# Designing a minibinder against Capnocytophaga structural protein P5

The target is structural protein P5 from Capnocytophaga, possibly just one domain of it.

Target sequence: MDFRNTPYTRGIRNNNPGNLEKRDTPWQGKVPHSQNTDSRFEQFDSIENGLRALMINIHTKVTRDKLDTLAKIISVWAPPSENNTQGYIARVSKALGISPTASLTADSFTKDFYITIARAIAQIECYPDHTRIPESSYQAAYDMIPLTKKALKKK

The site combines helices and loops, with charged, polar and hydrophobic side chains. The binder has 74 residues and faces it mainly with two helices.

Starting binder: MRYDSKKLPPEGRREFKRANDRKIYLLLQIIEAEDGDAGLSEEERERRLAELLRELRAVRREFRRLDRKYLGDQ

The predicted pose of the binder on its target:
């Protein structure tokens, strides 16, 4: 799905529901900066590619950058005012069944984890238009994640 | 490599932080009202949500003003 040229919230219009800042990262489906007129944020050619970039960005925060708890991750998108941010952390913790301070690793990156955390961040960044993203878009983004970035746990 | 919000002057950082804190506060109030946790009647909930959405639009106008002031965005 492509939300460019819609009247929706900035993150939705950019197909960038995580509001990822402009960098030199060669994201799949990234609109070149010469064509992207947003002053701060990347633009993607589909919401699925923007969701994929968000999911991979979160994986990198945990496995490389030592932002390895839900509390740390959510605080990137909802910087602390103590009471406000704690509410979002608690909601995500409950939805995942994971303590806000439990150590996350590469093994934490199940399908449910990816989709739940991406949905929470899209709500923070894109309310109310985060609801325009169908469940199939989250699924498609997850399916495009490289196997090496997915938890290997089996039943 | 292009834009980096951390390079804003201290005043700009404070203004963006205040606007973001207000946005998150409003979102949490909206969620509480939608979930029914506030103990409101359906009519009162609808009035509360309408009020919160007006304030969220005002915060979004403030973000656009800050973008123009510090970043040159329209």

All structures here are computed, and every verdict on binding is a prediction from a modeled interface, with nothing measured. Each trial alters the best design so far, called the parent.

## 1. Leu27Val

Problem: What does Leu27Val, a shorter side chain in the binder's first helix, do to predicted binding?

Solution: The variant is far superior by the score and becomes the parent. Leucine lies against the target's Tyr88, Ile124 and Tyr127, while valine keeps Ile124 and Tyr127 and lets go of Tyr88. Losing a contact does not explain a gain, but a compact side chain may let the helix settle more comfortably.

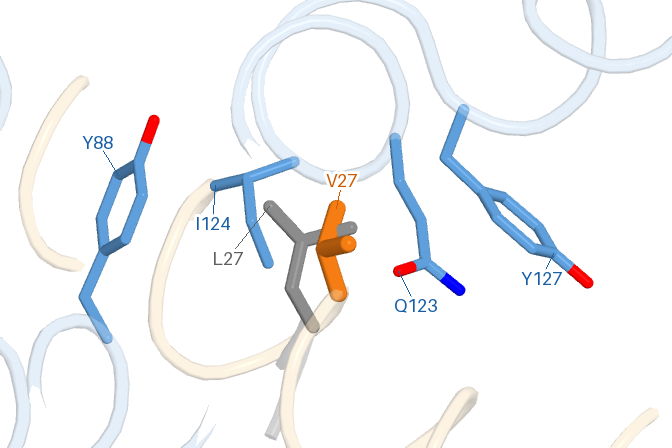
Leu27Val near the target's Tyr88, Ile124 and Tyr127, with the old side chain gray, the new one orange and target residues blue. Only one of the repeated predictions is pictured each time, with dashes for its possible hydrogen bonds; the discussion ignores those that don't recur across predictions.

## 2. Val27Met

Problem: How does Val27Met, which puts a long, flexible chain in the same place, compare?

Solution: It is a poorer predicted binder, so valine stays. Methionine still meets the target's Tyr127 but trades Ile124 for Gln123. The binder's Leu53 and Leu56 gain packing on Tyr127, while its Leu71 leaves the target's Ser39. Position 27 seems to favor a close fit over reach.

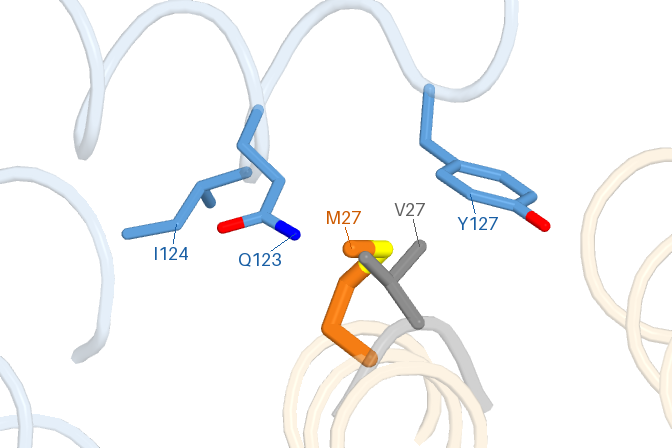
Val27Met beside the target's Gln123, Ile124 and Tyr127.

## 3. Leu28Val/Leu56Val

Problem: What follows from Leu28Val/Leu56Val, which shortens a leucine in each helix?

Solution: The pair is predicted to be harmful and is dropped. The binder's Leu28 spans the target's Asn84, Gly87, Tyr88 and Arg91, but valine reaches only Gly87. Position 56 loses its faint touch on the target's Tyr127. The lost packing at 28 is the likelier cause, though neither change is tried alone.

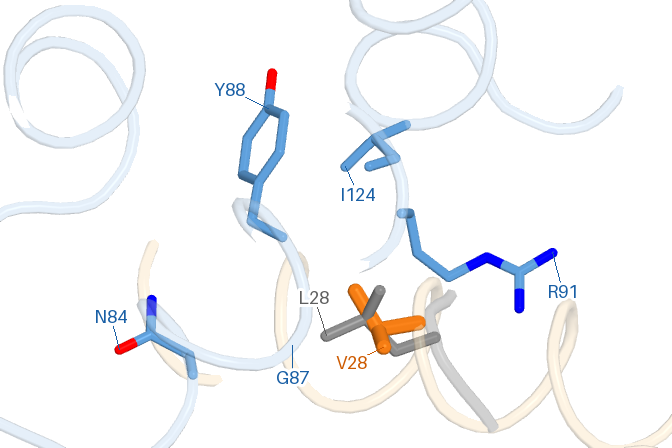
Leu28Val with the target's Asn84, Gly87, Tyr88 and Arg91.

## 4. Tyr3Trp/Tyr25Phe

Problem: Does the aromatic exchange Tyr3Trp/Tyr25Phe, in the binder's opening loop and first helix, matter?

Solution: The score is about level, and the parent stands. Tryptophan keeps tyrosine's packing on the target's Glu21 and Arg40 and its hydrogen bonds to the target's Lys22 and Arg23, adding some packing on Lys22. Either ring at 25 only grazes the target's Asn84, so the interface is much as before.

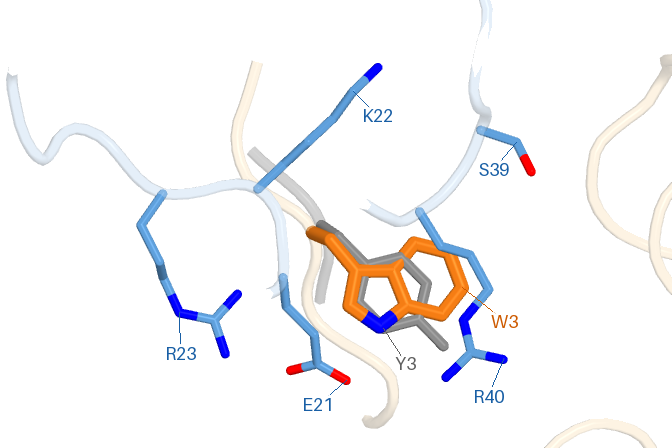
Tyr3Trp near the target's Glu21, Lys22, Arg23 and Arg40.

## 5. Leu56Phe

Problem: What happens when Leu56Phe puts a ring in the second helix?

Solution: By the model, this variant is less likely to bind, and it is set aside. Where leucine brushes the target's Tyr127, phenylalanine rests on both Tyr127 and Pro128. However, the binder shifts: its Tyr3 stops packing on the target's Glu21 and Arg40, and its Lys23 loses a salt bridge to Glu125. Local bulk apparently costs contacts farther away.

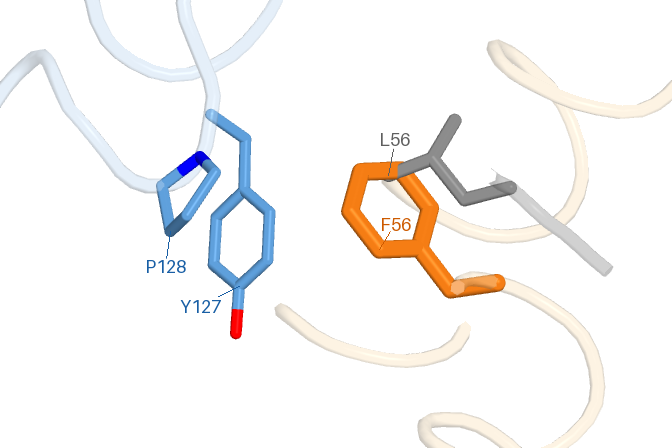
Leu56Phe next to the target's Tyr127 and Pro128.

## 6. Asp21Thr/Phe63Asp

Problem: Asp21Thr/Phe63Asp removes an acid from the first helix and adds one to the second. How does it fare?

Solution: It is a better predicted binder and becomes the parent. The binder's Phe63 has no stable contact, whereas Asp63 forms salt bridges with the target's Arg10 and Arg40. Thr21 gives up aspartate's backbone hydrogen bond with the target's Asn84. Matching an acid to the arginines plausibly drives the gain, although the changes are not separated.

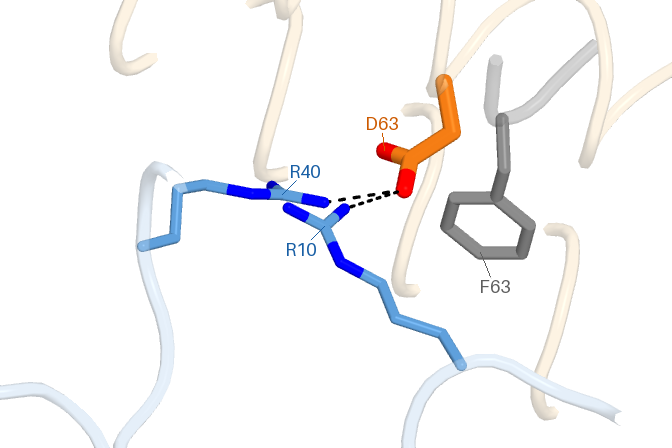
Phe63Asp with the target's Arg10 and Arg40.

## 7. Thr21Ser/Lys23Arg/Ile31His

Problem: What comes of Thr21Ser/Lys23Arg/Ile31His, all along the first helix?

Solution: The set is predicted to be helpful, and all of it carries forward into a new parent. The pose shifts, and Ser21 touches the target's Glu82 and restores the backbone hydrogen bond with Asn84. The binder's Lys23 sits near the like-charged target Arg40, but arginine forms a salt bridge with Glu125 and a hydrogen bond to the Ile124 backbone.

Ile31 lies on the target's Tyr88 and Gln123, while histidine lies on Arg91, Gln123 and Tyr127 and hydrogen-bonds to the Gln123 backbone. Exposed backbone offers partners for such polar side chains, which may explain the gain, but no single change can take the credit.

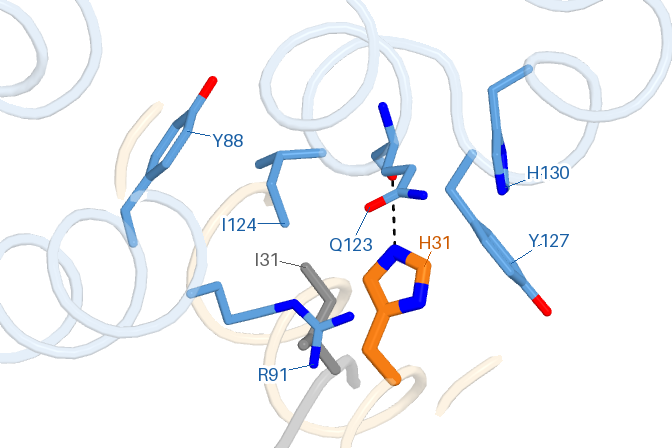
Ile31His among the target's Tyr88, Arg91, Gln123 and Tyr127.

## 8. Ile24Leu/Leu71Phe

Problem: Does the hydrophobic exchange Ile24Leu/Leu71Phe, with a change in each helix, move the prediction?

Solution: It is predicted to be harmless but no help, so the parent remains. Leu24 keeps isoleucine's packing on the target's Ala78, Asn84 and Tyr88 while missing Ile124. Phe71 covers the target's Ser39 and Arg40 as leucine does. The binder's Asn20 loses its hydrogen bond to the target's Trp77 backbone, at no evident cost.

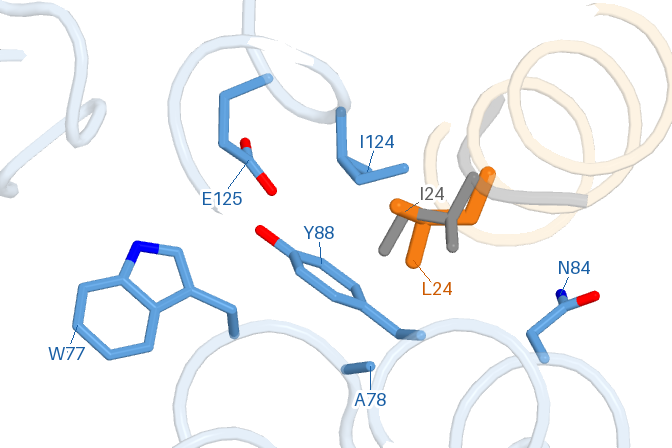
Ile24Leu near the target's Ala78, Asn84, Tyr88 and Ile124.

## 9. Asp35Ala

Problem: What is the effect of Asp35Ala, which removes a charge late in the first helix?

Solution: The variant is about as likely to bind, by the model, and is not adopted. Aspartate forms a salt bridge with the target's Arg91, and alanine has no lasting contact. The bridge seems to add little, perhaps because water competes for both charges.

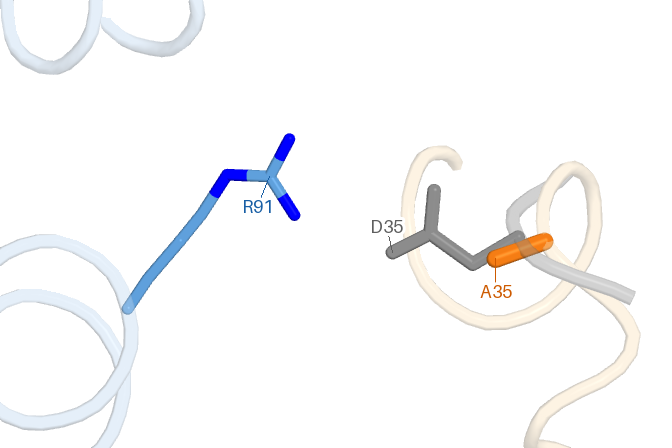
Asp35Ala opposite the target's Arg91.

## 10. Val27Pro/Leu28Lys

Problem: How does the first helix respond to Val27Pro/Leu28Lys?

Solution: The result is far inferior by the score and is discarded. The model cannot place it reliably, so its contacts are unknown. In the parent, these positions cover the target's Tyr88, Ile124, Tyr127 and their neighbors. Proline tends to disrupt a helix, and lysine would bring positive charge to hydrophobic packing near the target's Arg91. Either could be responsible.

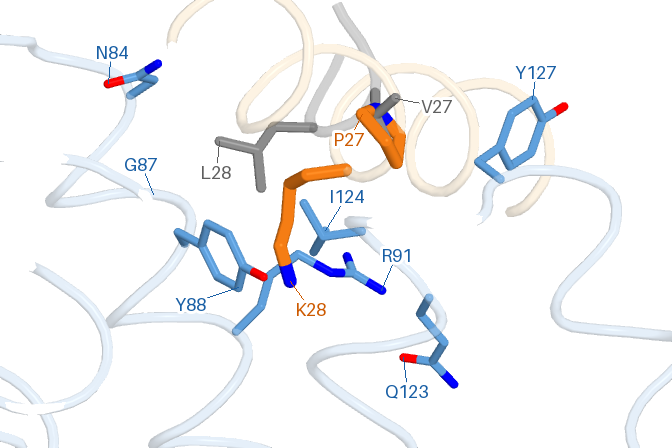
Val27Pro/Leu28Lys, overlaid on the parent's pose, with the target's Tyr88, Arg91, Ile124 and Tyr127.

## 11. Tyr3Arg/Val27Ile/Asp67Tyr

Problem: What does Tyr3Arg/Val27Ile/Asp67Tyr do across the opening loop and both helices?

Solution: Predicted binding is poorer, and the parent is kept. Arg3 loses tyrosine's hold on the target's Glu21 and Arg40, while Ile27 meets the same target residues as valine. Tyr67 replaces a salt bridge to the target's Arg10 with packing on Arg10 and Arg40 and a hydrogen bond to Arg40. The binder's Asn20 and Arg23 also lose hydrogen bonds to the target's backbone. Lost charge pairing or extra bulk at 27 could each contribute.

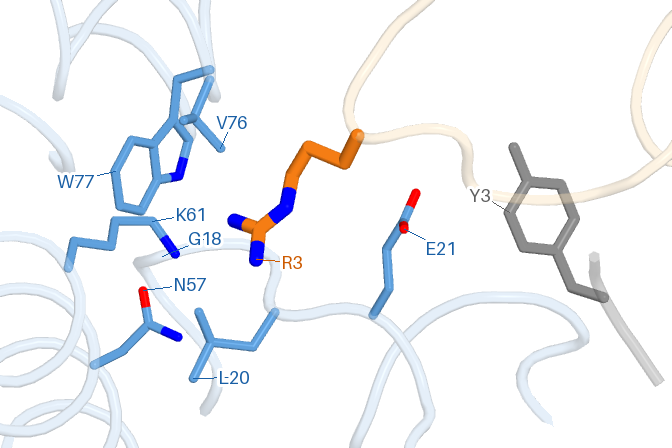
Tyr3Arg, with the parent overlaid on the new pose, and the target's Leu20, Glu21 and Trp77.

## 12. Phe16Met

Problem: Does Phe16Met, replacing a ring early in the first helix, make a difference?

Solution: The score hardly moves, and phenylalanine stays. The ring rests on the target's Arg40, which methionine only skims. Close packing here appears to be optional.

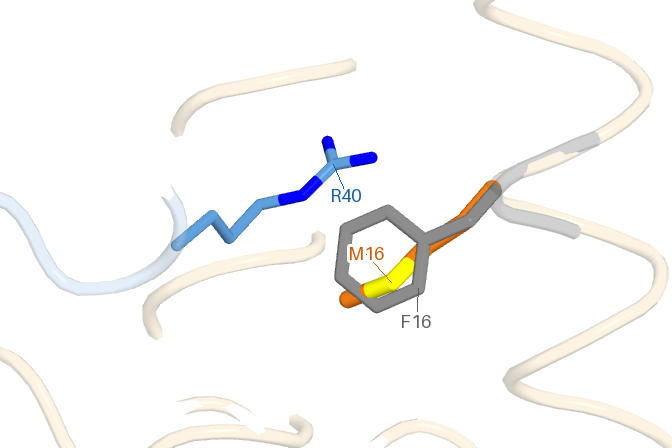
Phe16Met beside the target's Arg40.

## 13. Phe16Asp/Asn20Ile/Ile30Leu

Problem: Where does Phe16Asp/Asn20Ile/Ile30Leu, all in the first helix, leave the design?

Solution: It is much less likely to bind, by the model, and is dropped. Asp16 trades packing on the target's Arg40 for a salt bridge with Arg10. Ile20 cannot make asparagine's hydrogen bond to the target's Trp77 backbone and lies on Arg40 and Phe41 instead. Position 30 stays on the target's Tyr127. The binder shifts, and its Arg23 loses the bond to the Ile124 backbone. New salt bridges apparently do not make up for the rearrangement.

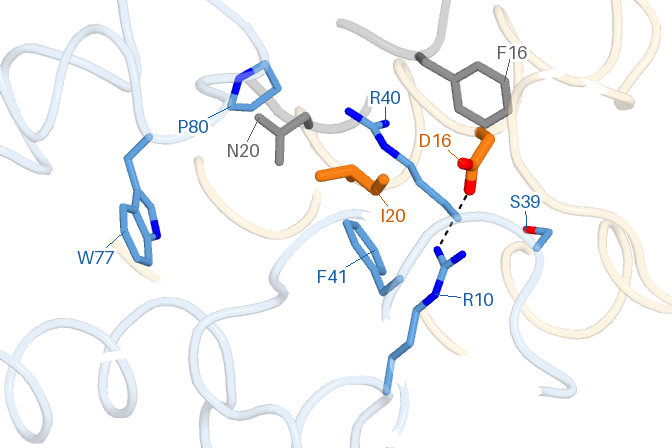
Phe16Asp and Asn20Ile near the target's Arg10, Arg40, Phe41 and Trp77.

## 14. Asp35Gly

Problem: What if Asp35Gly removes this first-helix side chain altogether?

Solution: The change is predicted to be neutral, so the parent continues. As with alanine, the salt bridge to the target's Arg91 disappears, strengthening the inference that it is dispensable.

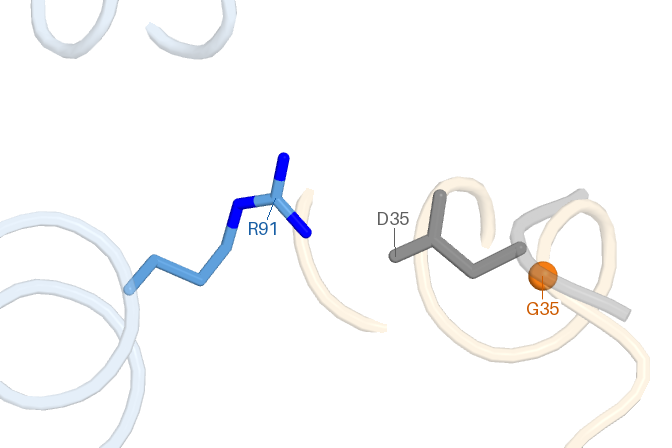
Asp35Gly opposite the target's Arg91.

## 15. Tyr3Asn

Problem: How does Tyr3Asn, a small polar residue in the opening loop, compare?

Solution: It is an equally good predicted binder, or nearly so, and tyrosine is retained. Asparagine gives up the packing on the target's Glu21 and Arg40 and finds no regular partner. That packing therefore seems minor, and its loss is unlikely to explain trials 5 or 11 by itself.

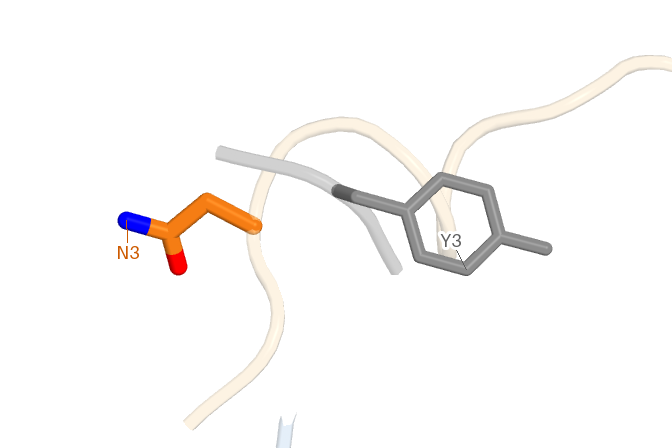
Tyr3Asn, with the parent overlaid on the new pose and no target residue near enough to draw.

## 16. Asn20Tyr/Tyr25His/Val27Trp

Problem: What results from Asn20Tyr/Tyr25His/Val27Trp in the first helix?

Solution: The variant is inferior by the score and goes no further. Tyr20 leaves the target's Trp77 backbone for Ala78 and Glu125, and His25 turns a glancing contact with Asn84 into a hydrogen bond. Trp27 extends valine's footprint to the target's Arg91 and Gln123. Yet the pose moves, and the binder's Ile24 comes off the target's Ala78 and Ile124. The larger rings may hold the helix out of place.

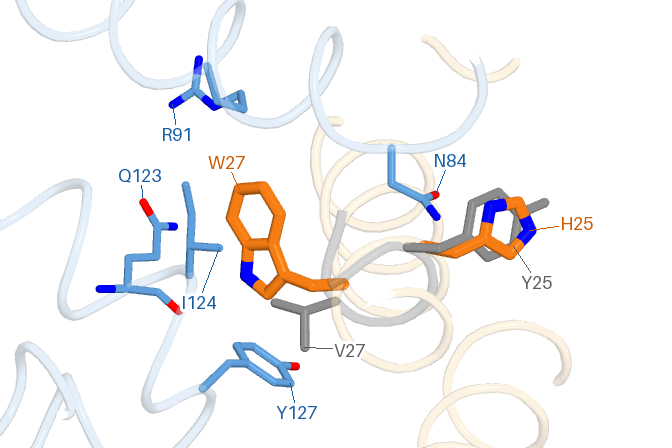
Tyr25His and Val27Trp with the target's Asn84, Arg91, Gln123, Ile124 and Tyr127.

## 17. Ser21Thr/Arg23Met/Ile24Met

Problem: How does Ser21Thr/Arg23Met/Ile24Met, clustered in the first helix, perform?

Solution: The combination is predicted to be harmful, so the parent holds. Thr21 keeps the backbone hydrogen bond with the target's Asn84 but loses Glu82, and Met24 packs as isoleucine does. Met23 abandons arginine's salt bridge to the target's Glu125 and its bond to the Ile124 backbone. That is the clearest loss and the probable cause, though it is not isolated.

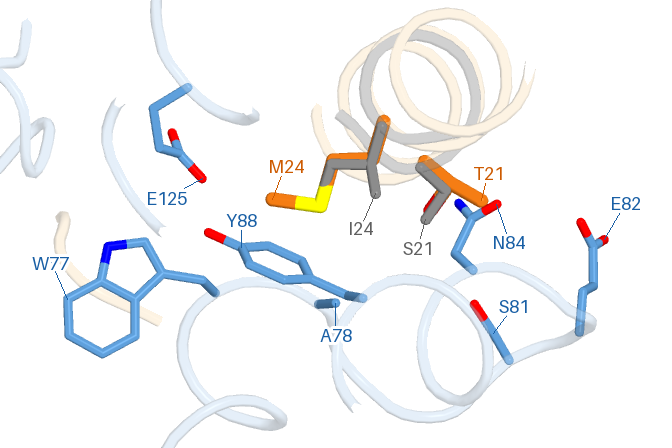
Ser21Thr and Ile24Met near the target's Ala78, Glu82, Asn84 and Tyr88.

## 18. Phe16Tyr

Problem: What does the added hydroxyl of Phe16Tyr do in the first helix?

Solution: Predicted binding is essentially unchanged, and the parent is kept. Both rings lie against the target's Arg40, and the hydroxyl gains no hydrogen bond to the target.

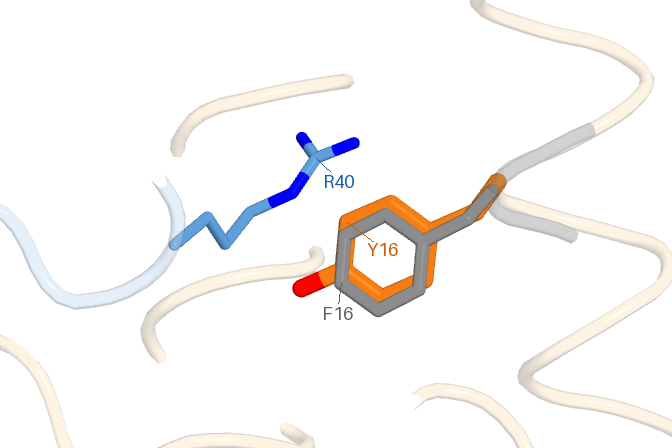
Phe16Tyr beside the target's Arg40.

## What this target wants from a binder

The best design comes from trial 7 and differs from the start by Asp21Ser/Lys23Arg/Leu27Val/Ile31His/Phe63Asp. It is a far better predicted binder, with a confidently modeled interface.

Final binder: MRYDSKKLPPEGRREFKRANSRRIYLVLQIHEAEDGDAGLSEEERERRLAELLRELRAVRREDRRLDRKYLGDQ

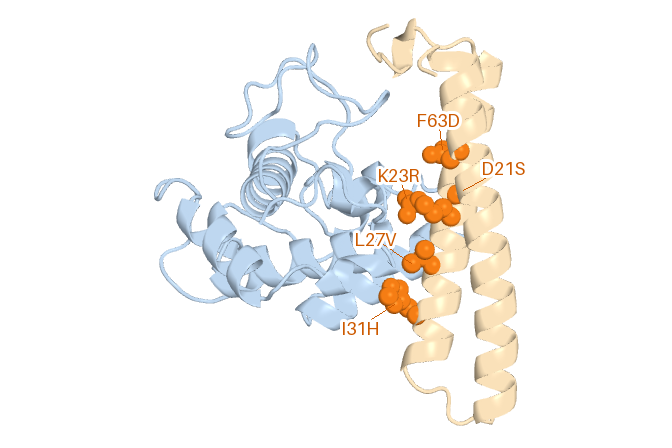
The whole final complex, with the target pale blue, the binder pale orange and side chains that differ from the start as orange spheres.

The predictions favor an unbroken first helix with hydrophobic residues on the target's Tyr88, Ile124 and Tyr127. Compact valine at binder position 27 has the most direct support, flanked by isoleucine or leucine at 24 and leucine at 28.

Around this core, they favor matched polar groups, though these are only tried in combination: Ser21 by the target's Glu82 and Asn84, Arg23 at Glu125, His31 at the Gln123 backbone, and acids at 63 and 67 facing the Arg10 and Arg40 patch. Binder positions 3, 16 and 35 tolerate the single changes tried.

The predictions argue against larger side chains at 27, phenylalanine at 56, and proline with lysine in the core. They favor a well-seated helix over extra contacts that displace it.